The target, a bacterial BrnT family toxin: MVDLNQMTGFDWDPGNSRKSTDKHGISQAEAEQVFFNDPLIVADDVKHSTAEPRFNALGKTSEGRLLHVTFTLRQSSTLIRVISARAMNRKERTLYEKA

The starting binder, a nanobody: EVQLVESGGGLVQAGGSLRLSCAASGFTFFLYKMGWYRQAPGKQRVVVASIIFFGIANYANSVKGRFTISRDNAKNTVYLQMNSLKPEDTAVYYCARRSLGIDGIEDSWGQGTQVTVSS

Co-folded model of the target and the binder:
């Protein structure tokens, strides 16, 4: 059963569909996989986002690729819009591997 | 402010069942990994079960097949259904939220709820 009161999918359009692929070589599928694999660690909201809150997550693809994903929420928090996805840097990998 | 409030603990005979609840507030609940931990007297707090964003759950080997973690994102609540309880399940059970804070991985904890399983 899909819970219609919670996140149900991803928001891709021409504005974001190729950004991480073109800049970092990270496909839409790889970015999406991060949200389905444990560990998935979302940054605590240290600053109140005002106009469009952005979230940062550390996670991995199904093949074990370690990614940092910046995303926002759309349609009353029912869709994830990936803003960027890139490989973790050394500091991020160190923190993530301790998770 | 992150708040986690556990309930549902109590005294139960071996073989019985309990359902723990953890009411969460102060954060965007569905984004964060939630977990149940337990601490027996004189022992370290250890993970029992965890559940991430889209409901993927993981369990400690000692509870697989007996315990089920679930989350209701509409109610900002995480549950632990505990079946076939054994005396070794006796512990204080804590709800936790895991996040990436300024200084690294951080856990936020509730106050705990006591589960006592008598033989």

The site centres on a hydrophobic surface that includes target M7, F35, F36, F55, F71 and L73, covered by the nanobody's CDR1 and CDR2 loops. CDR3 lies along the strand holding target I41 to A43, which is flanked by the acidic target D38 and D44.

Residues belong to the nanobody unless marked as the target's, and numbering is sequential along each chain, not by an antibody scheme. Every structure and effect on binding here comes from computation, not experiment. Each mutant is made from, and compared with, the working design, the best one so far.

Does F30T strengthen the nanobody's hold on the target?

Result: No, predicted binding gets weaker. In CDR1, F30 rests against target M7, L73 and S77. Small, polar threonine probably covers this patch poorly, though the mutant has no reliable pose to confirm it.

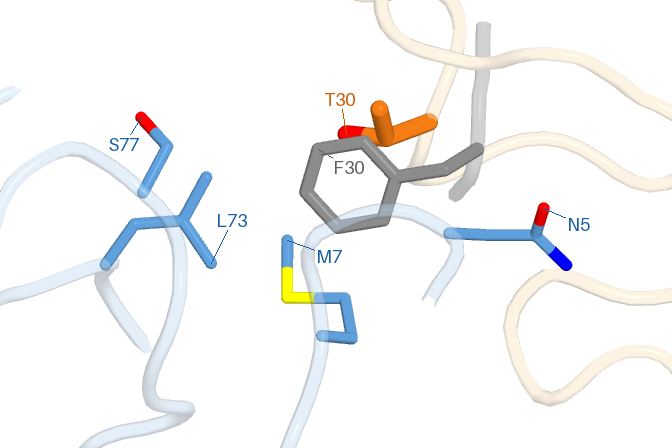
F30T beside target N5, M7, L73 and S77, with the old side chain gray, the new one orange and target residues blue. These views use one predicted model apiece and draw its polar contacts as dashes; the text follows the consensus of the predictions, so the two can differ.

Would N58D leave binding unaffected?

Result: No, binding is expected to drop. N58 in CDR2 hydrogen-bonds to target D38. The mutant's placement is uncertain, but aspartate would plausibly turn that pairing into repulsion between two acids.

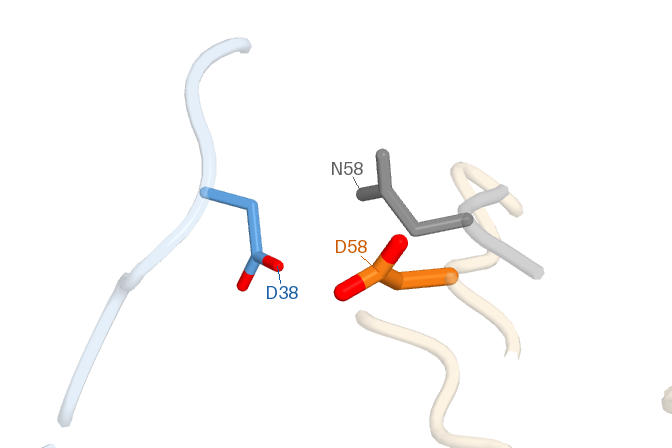
N58D beside target D38.

Would R98Q, L100P and I102F together mature affinity?

Result: No, predicted affinity erodes sharply. In CDR3, R98 leans on target I41, while I102 has no lasting contact. L100 touches target A43 and L58 and makes backbone hydrogen bonds with target V42 and D44. Proline lacks a backbone NH and may break that pairing, but no dependable pose emerges and no change is isolated.

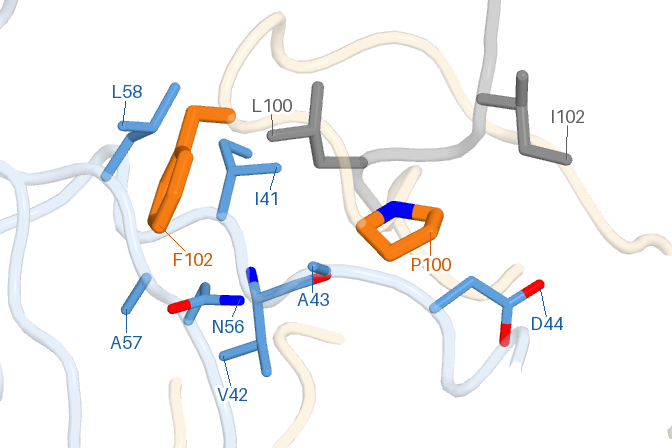
L100P and I102F overlaid on the earlier pose, near target I41 to D44 and L58.

Do L31H and Y32F tighten the grip on the target?

Result: No, modelled binding gets far weaker, with no trustworthy pose. In CDR1, L31 sits among target F55, F71 and L73, while Y32 touches target V42 and hydrogen-bonds to the backbone of target A43. Polar histidine may be ill suited to leucine's oily surroundings.

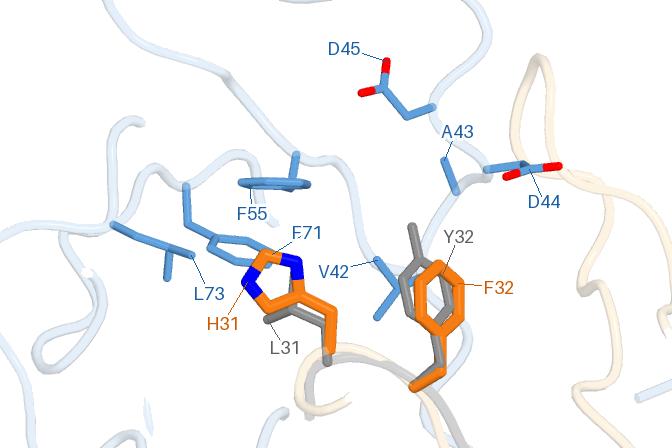
L31H and Y32F overlaid on the earlier pose, near target V42, A43, F55 and F71.

Is binding indifferent to S50T, F54P and R97D?

Result: No, it is predicted to fall steeply. S50 only grazes target D38, but F54 in CDR2 nestles among target M7, F35, F36 and I80, and R97 in CDR3 forms a salt bridge with target D44. Removing the ring and reversing the charge could both hurt, though the new contacts cannot be resolved.

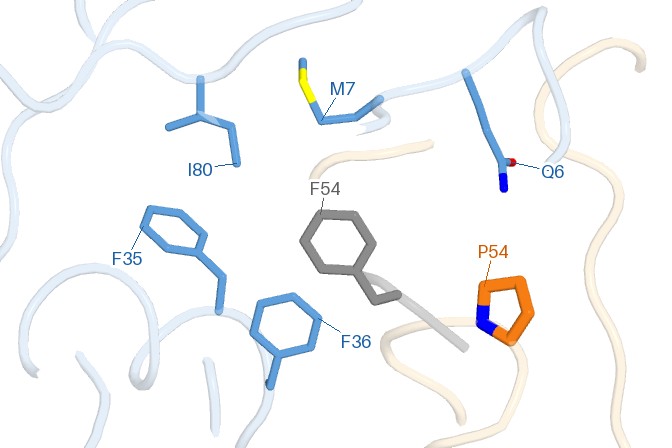
F54P overlaid on the earlier pose, near target M7, F35, F36 and I80.

Would S50T, R98H and S99P count as affinity-maturing?

Result: No, computed affinity is much lower, and the pose is unreliable. R98 lies against target I41, whereas both serines barely reach the target. Proline might distort CDR3 just before L100's backbone bonds, but its share of the loss is unknown.

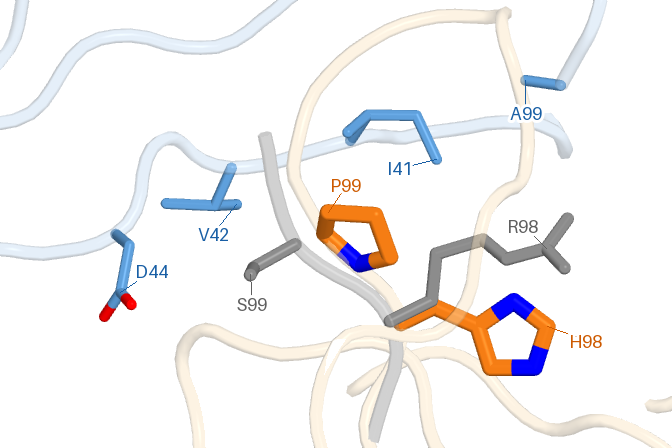
S99P and R98H overlaid on the earlier pose, near target I41, V42, D44 and A99.

Do Y32F and G104D strengthen binding?

Result: Yes, predicted binding strengthens, and this becomes the working design. F32 gives up tyrosine's hydrogen bond but lies along target V42, A43 and D44. Where G104 brushed target L95, D104 forms a salt bridge with target K98. D103 also pairs with target K91, and R98 bonds to the backbone of target K98. Matching this helix's positive charges may explain the gain, though neither change is tested alone.

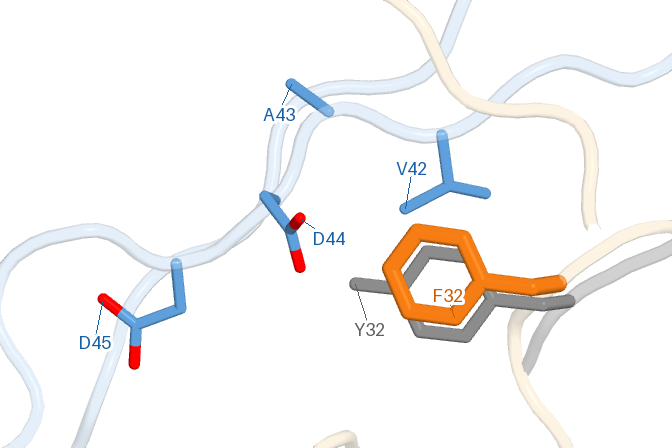
Y32F beside target V42, A43, D44 and D45.

Is it true that L31V leaves binding unaffected?

Result: No, binding is predicted to rise, and V31 joins the working design. Valine keeps leucine's contacts with target F55 and F71. T28 now reaches target F55 and F53 reaches target F71, although R98 loses its new hydrogen bond. The shorter side chain perhaps lets its neighbours settle closer.

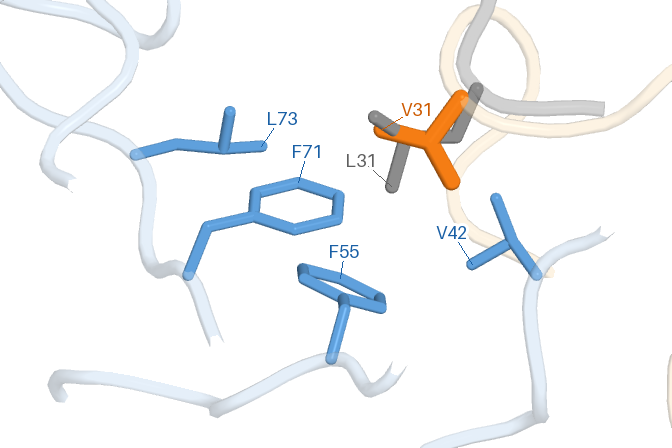
L31V beside target V42, F55, F71 and L73.

Would K33Y be an affinity-maturing change?

Result: No, it greatly erodes predicted affinity. K33 in CDR1 forms a salt bridge with target D38. Tyrosine is neutral and bulky, so lost attraction or crowding may be why no convincing pose is found.

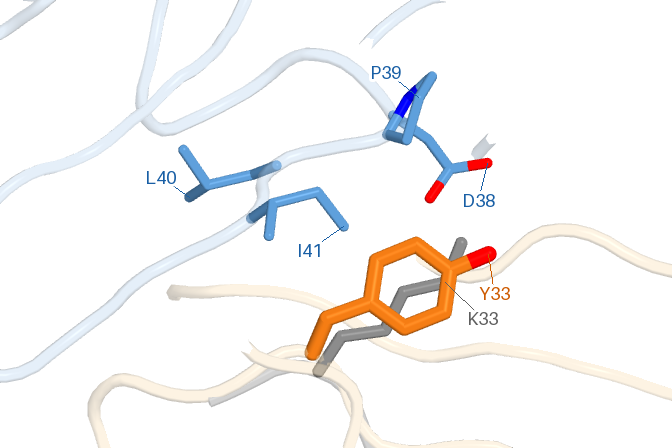
K33Y beside target D38, P39, L40 and I41.

Do V31W, S99I and D103I give a firmer hold?

Result: No, computed binding is far weaker, and the placement is doubtful. Tryptophan may be too large for valine's spot against target F55 and F71, and I103 cannot keep the salt bridge with target K91. S99 has only glancing contacts to lose.

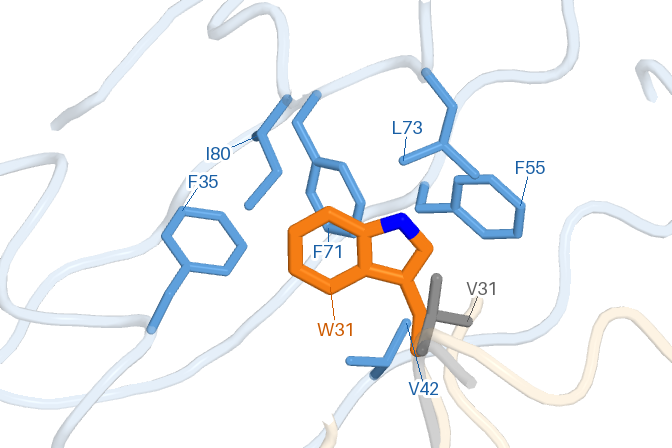
V31W overlaid on the earlier pose, near target V42, F55, F71 and L73.

Would F53V, F54I and L100M leave binding as it is?

Result: No, modelled binding drops. F53 fits against target F35, L40, F71 and I80, but valine only skims the first two. I54 keeps target F36 and gains target L4, yet loses target M7, F35 and I80. M100 preserves leucine's contacts, which suggests that the cost lies in the smaller CDR2 side chains.

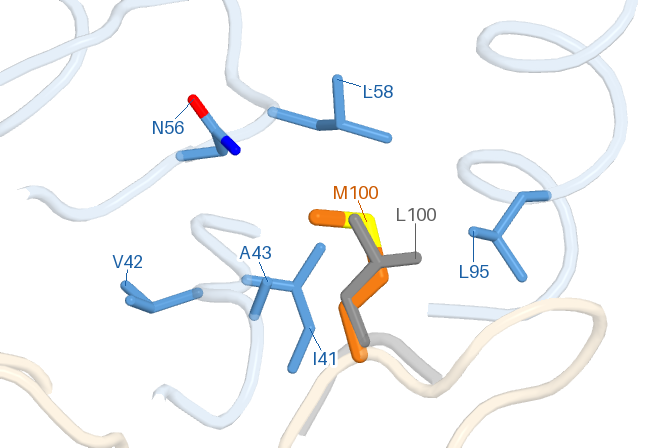
L100M beside target I41, V42, A43, L58 and L95.

Do T28A, F30R and V31K mature affinity?

Result: No, expected affinity falls heavily, with no credible pose. T28 touches target F55, F30 meets target L73 and S77, and V31 meets target F55 and F71. This largely nonpolar surface probably offers little compensation for burying positive charges.

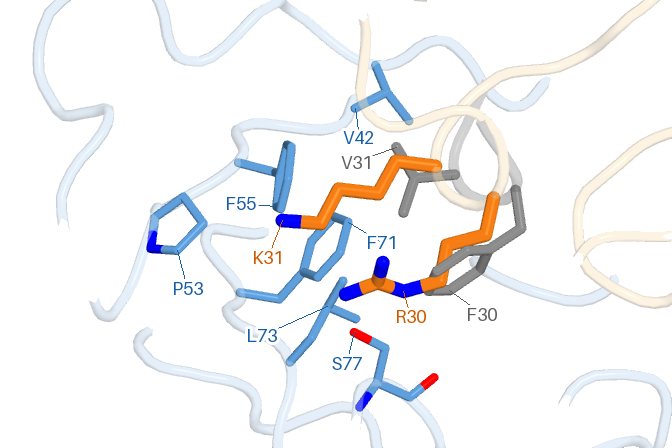
V31K and F30R overlaid on the earlier pose, near target F55, F71, L73 and S77.

Do F30V, F53M and S99A strengthen the hold?

Result: Yes, predicted binding strengthens, and all three enter the working design. V30 trades target L73 and S77 for target M7. M53 keeps the ring's partners and adds target M7, while A99 stays peripheral. V31 also gains target V42, and F54 gains target G9. Flexible methionine may fill space that valine could not, but the credit belongs to the set.

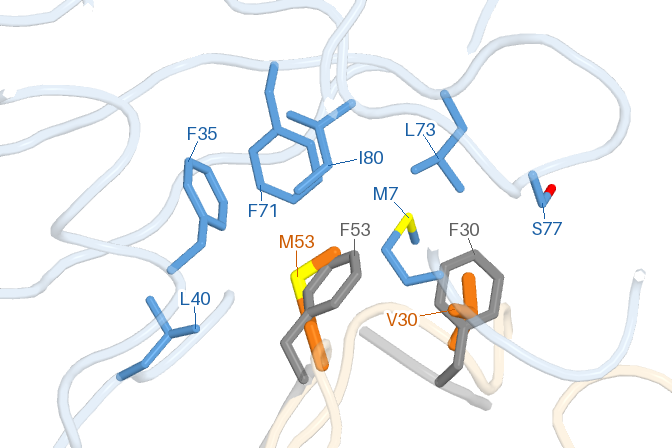
F53M and F30V beside target M7, F35, L40, F71 and I80.

Is it true that V31M and D104W make no difference to binding?

Result: No, binding is expected to drop. M31 touches the same residues as valine, but T28 loses target F55 and M53 loses target L40. W104 gives up the salt bridge with target K98 and merely grazes target L95. Both added bulk and lost charge may contribute.

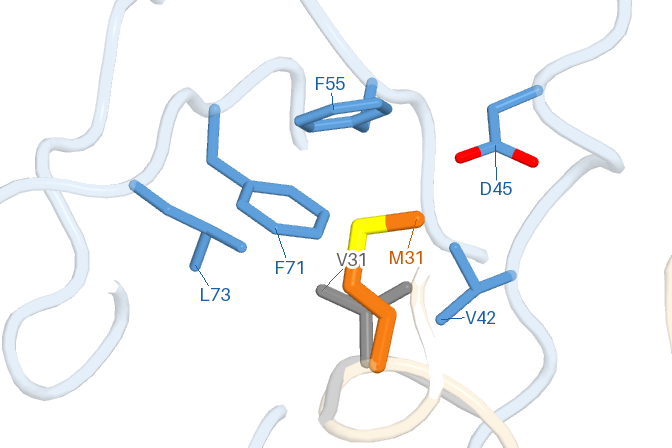
V31M beside target V42, F55, F71 and L73.

Would N58D with D104W be considered affinity-maturing?

Result: No, the pair erodes computed affinity. D58 puts a negative charge near target D38 in place of a hydrogen bond, and W104 again forfeits the bridge to target K98. Repulsion would also fit the result for N58D alone.

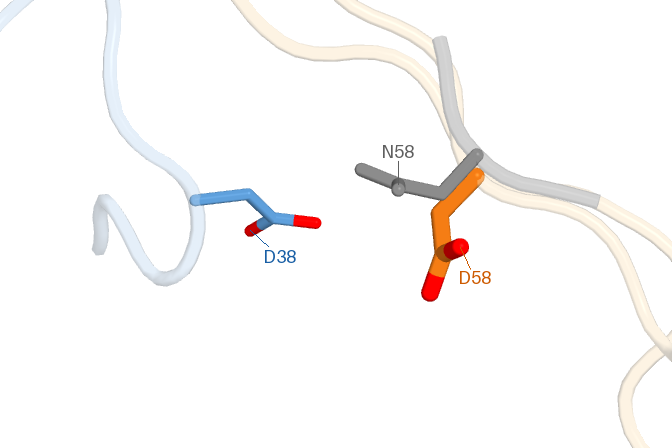
N58D next to target D38.

Do T28L and I52H make binding tighter?

Result: No, predicted binding gets much weaker. L28 keeps target F55 and adds target L73. In CDR2, H52 exchanges packing against target D38 and L40 for a hydrogen bond to the backbone of target F35. V31 loses target V42, and M53 loses target L40 and F71. The new bond apparently cannot repay the lost packing.

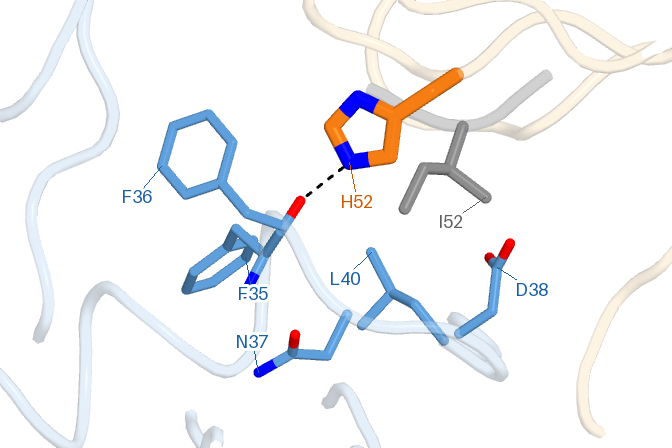
I52H beside target F35, F36, N37, D38 and L40.

Would binding be unchanged by S50M, I52T and R98L?

Result: No, a large drop is predicted, and the pose is uncertain. Methionine may crowd target D38, which S50 scarcely touches. Threonine offers target L40 less nonpolar surface than I52, and leucine may not reproduce R98's fit against target I41.

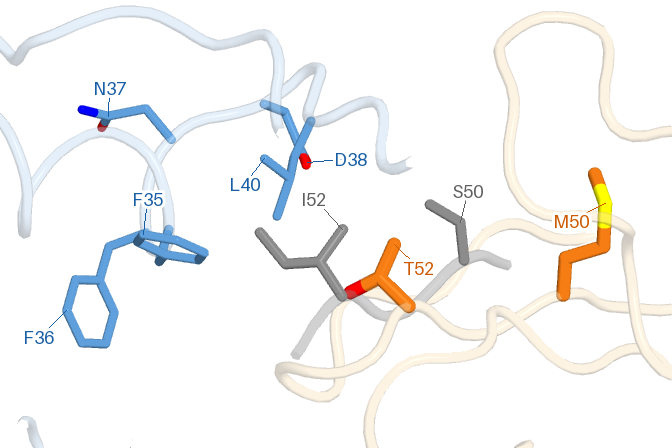
I52T and S50M beside target F36, N37, D38 and L40.

Would I52M and R97K mature affinity?

Result: No, predicted affinity stays about flat, so the working design stands. K97 preserves the salt bridge with target D44. M52 adds target F36 and N37 to isoleucine's contacts, while M53 loses target L40 and F71, possibly cancelling the gain.

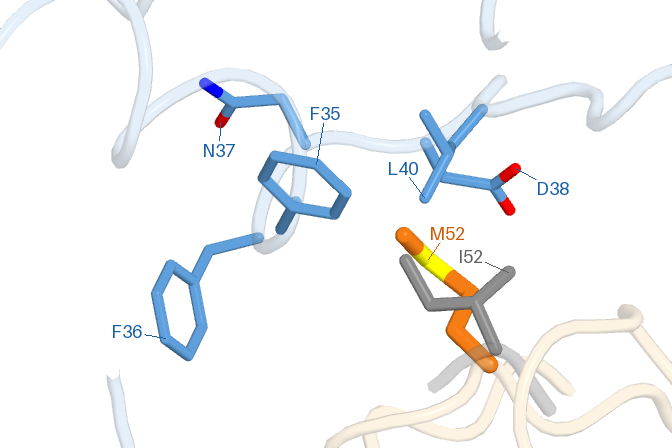
I52M beside target F35, F36, N37, D38 and L40.

The best design overall carries F30V, L31V, Y32F, F53M, S99A and G104D, and is predicted to bind far better than the start, with a confidently modelled interface.

Its sequence: EVQLVESGGGLVQAGGSLRLSCAASGFTFVVFKMGWYRQAPGKQRVVVASIIMFGIANYANSVKGRFTISRDNAKNTVYLQMNSLKPEDTAVYYCARRALGIDDIEDSWGQGTQVTVSS

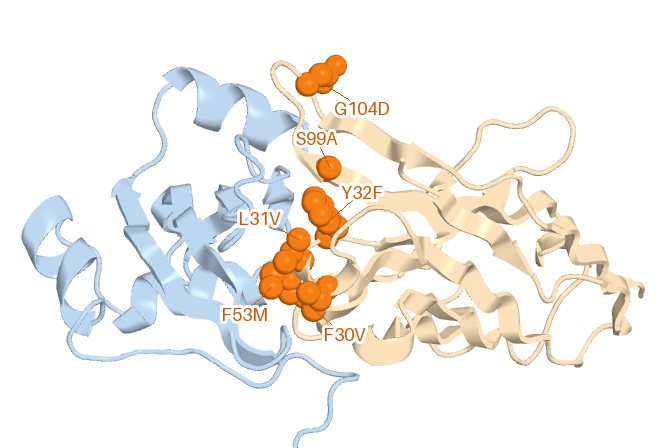
The final complex, with the target pale blue, the nanobody pale orange and side chains that differ from the start as orange spheres.

What does this target want from a binder?

The predictions favor nonpolar side chains sized to its hydrophobic surface. Compact valine at 31, against target F55 and F71, is the only gain traced to a single change. Around it sit V30 and F32, isoleucine or methionine at 52, and the sizeable M53 and F54 over target M7, F35 and I80. L100 supplies both packing and a backbone bond to target V42.

At the edges, they favor complementary partners: K33 and neutral N58 for target D38, a positive residue at 97 for target D44, and D103 and D104 for target K91 and K98.

They disfavor threonine at 30, tyrosine at 33 and aspartate at 58. On the weaker evidence of combined changes, they also argue against bulky or polar residues at 31, polar ones at 52, shrinking 53 and 54 to short branched side chains, removing the CDR3 acids, and proline at 54, 99 or 100.